# Nanobody replacements against a Burkholderiales helix-turn-helix protein

The target is a helix-turn-helix domain-containing protein from Burkholderiales, possibly just one domain of it.

Target sequence: MSASKPIVTSAIEAAGGPSVVARRLKVSVQAACFWRDGERLFPEKHGAELESACGGKYTRKDMWPDEWQTIWPELGEPEPVTQAGAL

Starting nanobody: QVQLVESGGGLVQAGGSLRLSCVVSGSTSNVILMGWYRQAPGKQRELVAAIVRHDVLWYVDSVKGRFTISKDNAKKTVYLQMNSLKPEDTADYFCNLRELGPITLNVWGQGTQVTVSS

In silico complex, binder last:
């Protein structure tokens, strides 16, 4: 099961970049750079902290759109919709 | 239901430009990604460019500085402007839209062929 690379990249940048993510997640800067660049799959165990690090701008549901219900069934509770996707 | 129709592909010489269009029909909600993938013969399909949630743009390294993704919400159209084309850009280009929901939707267009001759 793999996180969406463009969403992970966007979340890392929204959090303030790989150095910030590395400190927050207690990982090496090189690991955070590999995730930002899409060269390594972002692991599920860091999903909640990356979501928190970017202030919820990108969620675990965004990062694992096909798998979040299995990984985090607790996120299935309904929440109010605050934006509309549109074209 | 959501449908995507691509256009704008064709044959172009190296160094040339093409603009791909993807018209979105149907109602959309909670879109997390709209983008362009490409697939050359014998290769895996790869994401080329995307508009990610909150209108953040993403590009694969091989096209940065040459390709530009954009959208026109009034026309419900996503564009890929491809400049400085190279023979290695030759591929079938597919529009993709992902919606987050109780059942995640993953919608694909039919594809439009881009051939870059040297």

The site joins the target's N-terminal stretch, Ser4 to Ser10, with helix and loop residues from Lys57 to Gln69. Numbering is sequential along each chain and follows no antibody scheme. All structures and outcomes here are computed, and none comes from an assay. Each mutant is made from, and compared with, the best design so far, called the template.

## 1. S29T

Q: Is S29T predicted to be an improvement or a regression over the template?

A: Neither; it performs on par. Threonine adds a methyl group in CDR1, but neither side chain touches the target steadily. Ser29 stays.

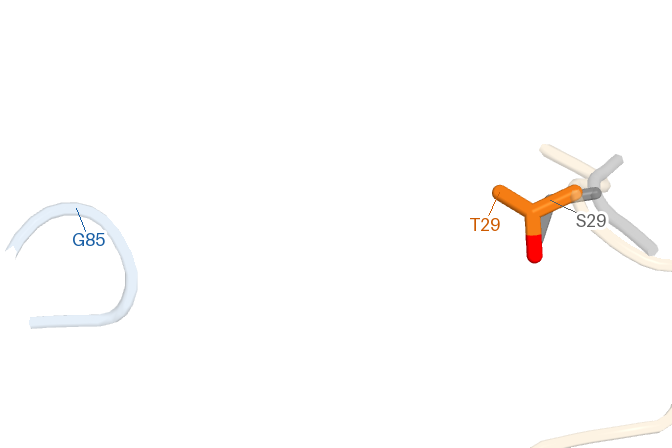
S29T near target Gly85, with the old side chain gray, the new one orange and the target's residues blue. Dashes in these pictures mark polar contacts in a single prediction; the description keeps to bonds found in a majority of the models.

## 2. R98H

Q: In which direction does R98H push predicted binding?

A: Upward. In CDR3, Arg98 forms a salt bridge with target Asp66. His98 hydrogen-bonds to that aspartate and also packs on target Pro65, so the compact ring may win by serving both neighbours. This mutant becomes the template.

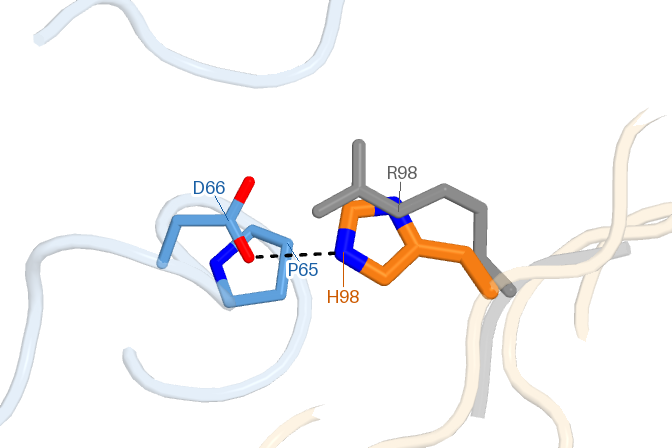
R98H with target Pro65 and Asp66.

## 3. M34L

Q: Could M34L weaken the interaction with the target?

A: Unlikely; it is predicted to stay similar. Met34 in CDR1 has no steady target contact. With leucine the pose shifts and the side chain meets Leu87, the target's last residue, to no evident benefit. Met34 stays.

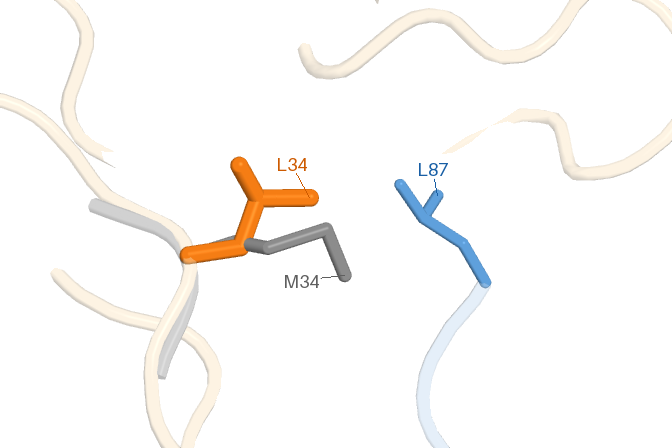
M34L with target Leu87, the old binder overlaid on the new pose.

## 4. L100M

Q: I only have budget for mutants that improve binding. Does L100M qualify?

A: It doesn't; predicted binding falls sharply. Leu100 in CDR3 packs against target Lys61 and Pro65. Methionine is also hydrophobic, yet the mutant cannot be placed reliably on the target. Leucine's branched shape may matter here.

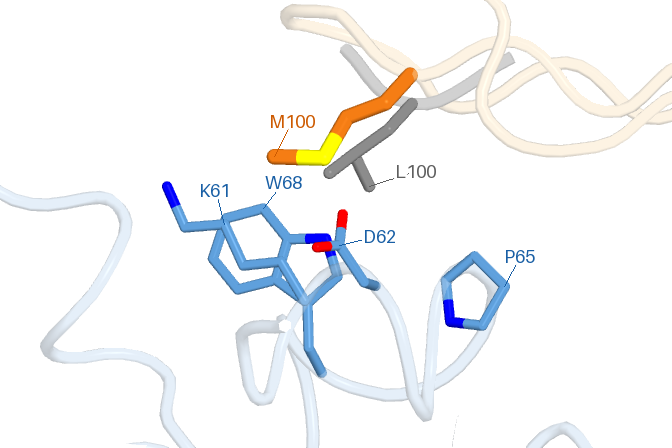
L100M overlaid on the template's pose, with target Lys61, Asp62, Pro65 and Trp68.

## 5. V52N

Q: Would V52N bind the target any differently from the template?

A: Yes, far more weakly, by prediction. Val52 in CDR2 rests on target Pro6 and Ile7, and with asparagine no dependable pose emerges. A polar amide probably suits this nonpolar patch poorly.

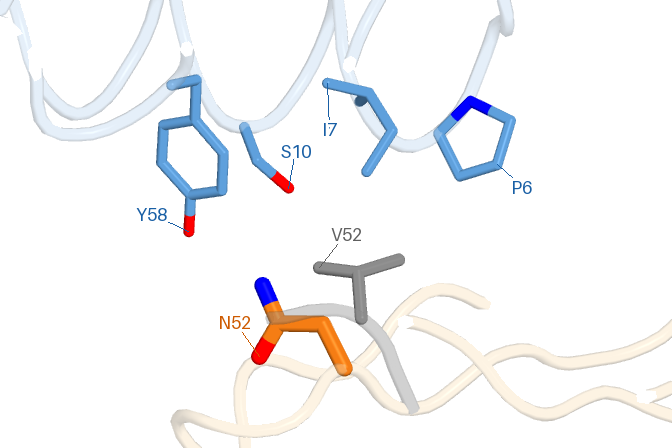
V52N overlaid on the template's pose, with target Pro6, Ile7, Ser10 and Tyr58.

## 6. V56P

Q: Consider V56P. Does it raise, lower or preserve predicted binding?

A: It raises it. Val56 in CDR2 only grazes target Ser10 and Tyr58, whereas Pro56 packs against Ser10. Proline also restricts the backbone, which may steady the loop. The template now carries R98H+V56P.

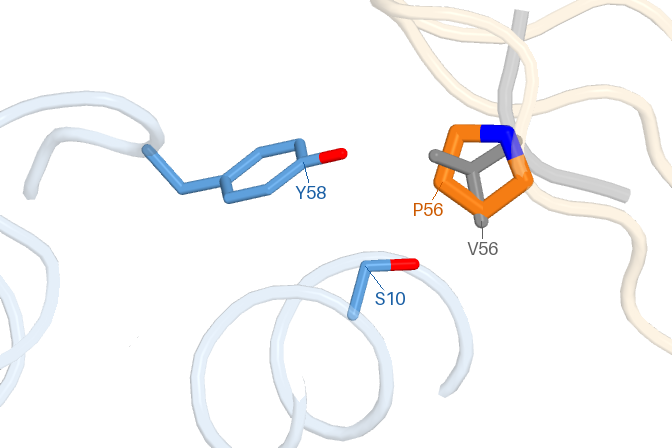
V56P with target Ser10 and Tyr58.

## 7. V52K

Q: Is V52K expected to improve on the template or fall behind it?

A: It falls far behind. Lysine puts a long, charged chain where valine meets target Pro6 and Ile7, and the binder's placement becomes uncertain. Those residues offer nothing to offset a charge, a likely reason.

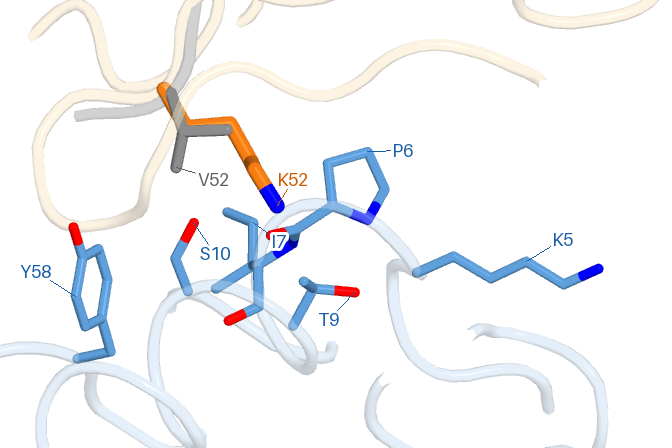
V52K overlaid on the template's pose, with target residues including Pro6 and Ile7.

## 8. H54Y

Q: Which way does H54Y move predicted binding?

A: Steeply downward. His54 in CDR2 packs on target Lys57 and Tyr58 and hydrogen-bonds to the Lys57 backbone. Tyrosine keeps the packing but loses the bond, which may be the main cost.

Elsewhere, binder Ala50 gains contact with target Pro6, binder Leu100 leaves target Pro65, and binder Asp61 nears the like-charged target Glu39.

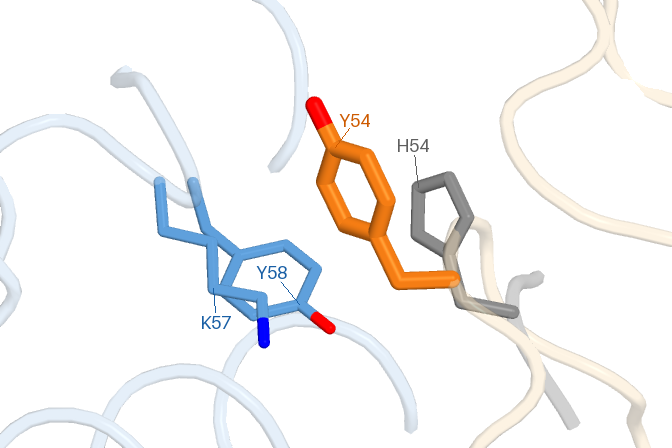
H54Y with target Lys57 and Tyr58.

## 9. L100R

Q: Could L100R weaken the interaction?

A: Yes, it is predicted to weaken it greatly. Arginine trades leucine's packing on target Lys61 and Pro65 for a salt bridge with target Asp62, and the pose shifts. Binder Arg53 loses its own bridge to Asp62 and its backbone bond to target Tyr58, while binder Ile32 leaves Pro65.

Binder Leu33, Ala50 and Asp55 gain contacts with target Ile7, Pro6 and Ser10 respectively, but these apparently cannot make up the loss.

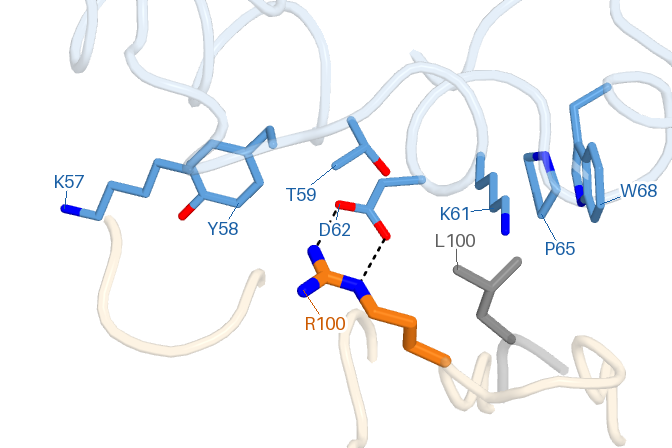
L100R with target residues including Lys61, Asp62 and Pro65.

## 10. P56K

Q: If I keep only mutants predicted to bind better, does P56K qualify?

A: It doesn't; modelled binding goes down. Lysine forms a salt bridge with target Glu13 but gives up proline's packing on Ser10. A charge pair on a flexible side chain may be worth less than the ring's fit and rigidity.

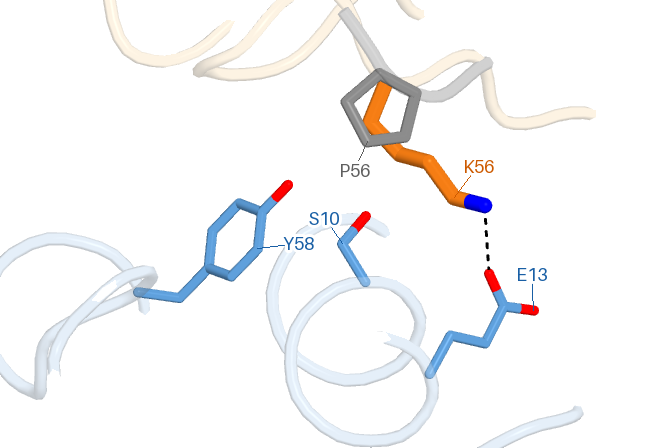
P56K with target Ser10, Glu13 and Tyr58.

## 11. H54Q

Q: Would H54Q change how well the binder holds the target?

A: Yes, the predicted hold is much weaker. Glutamine can form hydrogen bonds, yet it keeps neither histidine's bond to target Lys57 nor its packing on Lys57 and Tyr58. Taken with H54Y, this suggests the position needs histidine's particular combination of ring shape and polarity.

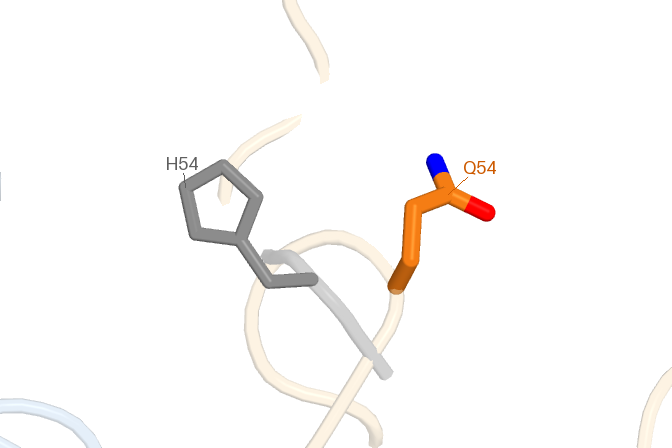
H54Q with the old binder overlaid on the new pose, and no target residue close enough to draw.

## 12. P56G

Q: Does P56G raise, lower or preserve computed binding?

A: It lowers it. Proline's packing on target Ser10 fades to a light touch on Ser10 and Tyr58, and glycine probably loosens the loop. Binder Ala50 also meets target Pro6, while binder Asp61 approaches target Glu39, another negative charge.

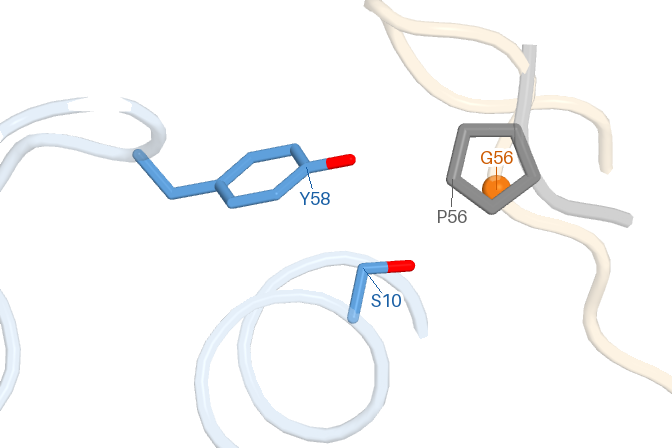
P56G with target Ser10 and Tyr58.

## 13. L33Y

Q: Is L33Y an improvement or a regression in predicted binding?

A: A large regression. Leu33 in CDR1 packs on target Pro6, whereas tyrosine merely brushes Ser4 and Ile7. Binder Val52 loses Ile7 too, suggesting that the larger ring disturbs the fit around it. The Ala50–Pro6 contact and the Asp61–Glu39 approach seen with P56G recur.

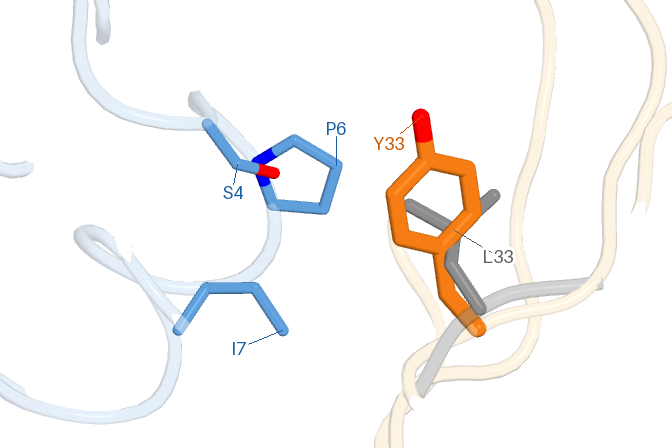
L33Y with target Ser4, Pro6 and Ile7.

## 14. H98L

Q: In which direction does H98L send predicted binding?

A: Far downward. His98 packs on target Pro65 and hydrogen-bonds to Asp66; with leucine there is no trustworthy pose. Arginine and histidine both give Asp66 a polar partner, and leucine's inability to do so is a plausible cause.

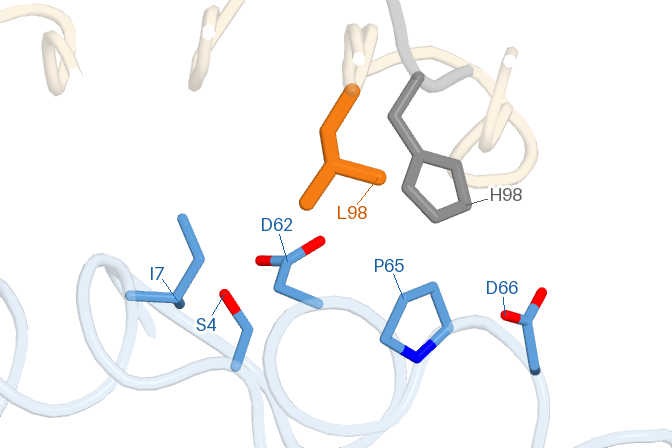
H98L with target residues including Pro65 and Asp66.

## 15. W58I

Q: Might W58I weaken the interaction?

A: Yes, it is expected to. At this CDR2 position, tryptophan and isoleucine both pack on target Pro6 and Thr9, so the contacts alone don't explain the drop. The broad indole ring may simply cover them better.

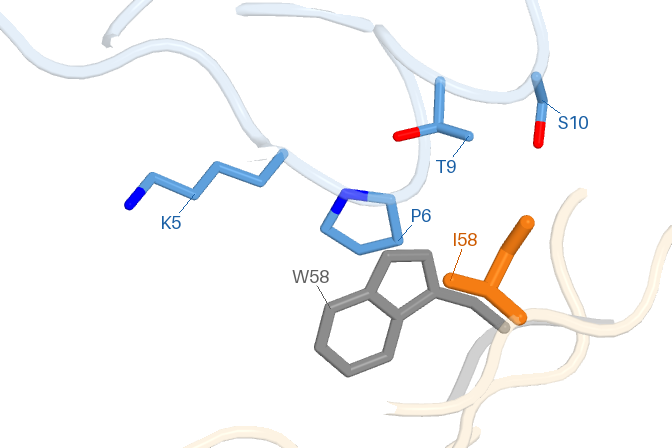
W58I with target Lys5, Pro6, Thr9 and Ser10.

## 16. V52P

Q: My budget covers only gains in binding. Does V52P qualify?

A: It doesn't; predicted binding drops heavily. Valine's packing on target Pro6 and Ile7 gives way to an uncertain pose. Proline is small and nonpolar, but it lacks a backbone NH and may distort CDR2 at this position.

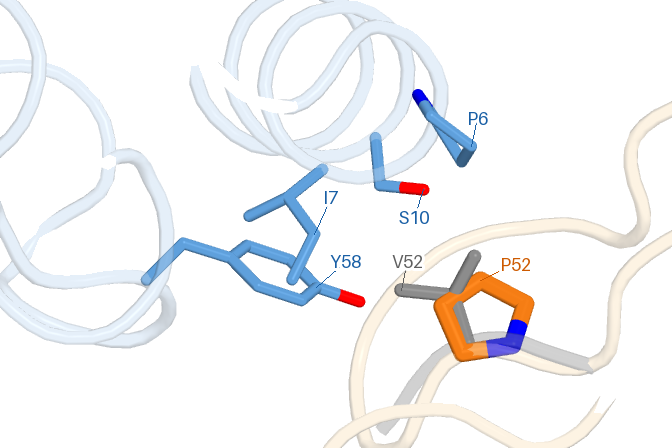
V52P overlaid on the template's pose, with target Pro6, Ile7, Ser10 and Tyr58.

## 17. V52H

Q: Would V52H bind any differently from the template?

A: Yes, much more weakly in the prediction. The binder adopts a different pose, with His52 away from target Pro6 and Ile7. It instead packs on target Trp72 and hydrogen-bonds to Glu74 and the Ile71 backbone. The bulky, polar ring probably does not fit valine's place.

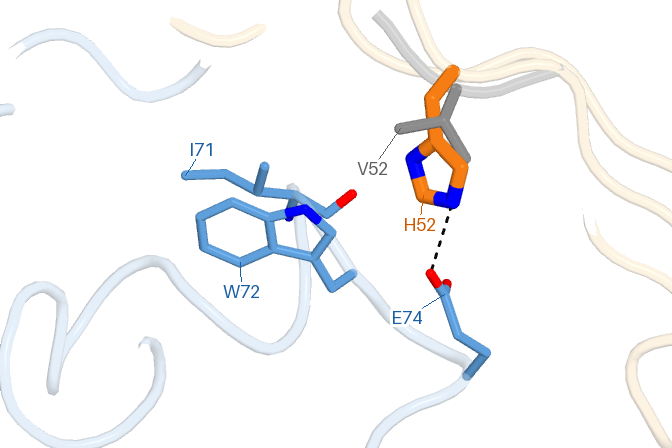
V52H with target Ile71, Trp72 and Glu74, the old binder overlaid on the new pose.

## 18. R53T

Q: Consider R53T. Is predicted binding raised, lowered or preserved?

A: Lowered, by a wide margin. Arg53 in CDR2 packs on target Asp62 and forms a salt bridge with it, while its backbone hydrogen-bonds to target Tyr58. The threonine mutant has no convincing pose, plausibly because a short, neutral side chain cannot replace that bridge.

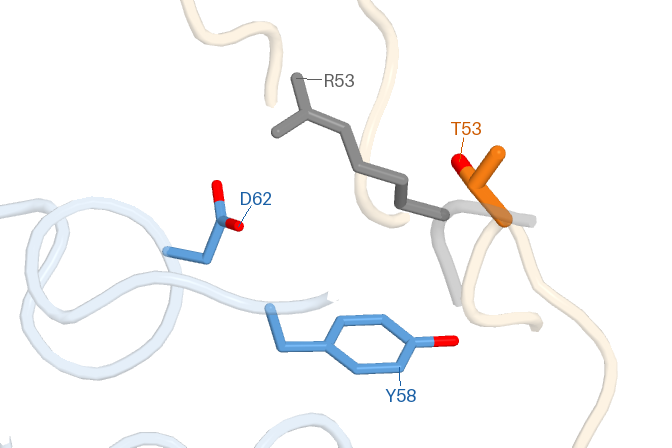
R53T with target Tyr58 and Asp62.

## What this target wants from a binder

The best design is R98H+V56P. It is predicted to bind far better than the start, with moderate confidence in the modelled interface.

Final sequence: QVQLVESGGGLVQAGGSLRLSCVVSGSTSNVILMGWYRQAPGKQRELVAAIVRHDPLWYVDSVKGRFTISKDNAKKTVYLQMNSLKPEDTADYFCNLHELGPITLNVWGQGTQVTVSS

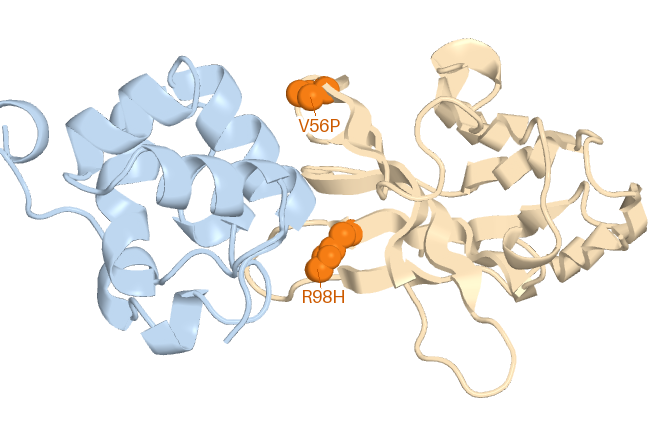
The final complex, with the target pale blue, the binder pale orange and the R98H+V56P side chains as orange spheres.

Around target Pro6, Ile7, Thr9 and Ser10, the predictions favor closely fitting nonpolar side chains on the binder: Leu33, a small branched Val52, a rigid Pro56 and a broad Trp58. Binder Ile32 and framework Leu47 also pack here, though neither is varied.

Along target Lys57 to Asp66, they favor residues that combine packing with a polar bond: binder His54 for the Lys57 backbone, Arg53 for Asp62 and His98 for Pro65 and Asp66. Branched, hydrophobic Leu100 covers target Lys61 and Pro65, and the untested Thr104 packs on Pro65 and bonds to its backbone.

The predictions argue against polar, bulky or backbone-constraining replacements at binder position 52, tyrosine at 33, and removing the polar partners at 53, 54 and 98. They also disfavor trading packing for a new salt bridge at 56 or 100. Even similar chemistry is no guarantee, as L100M shows, while the mild replacements at 29 and 34 make little difference.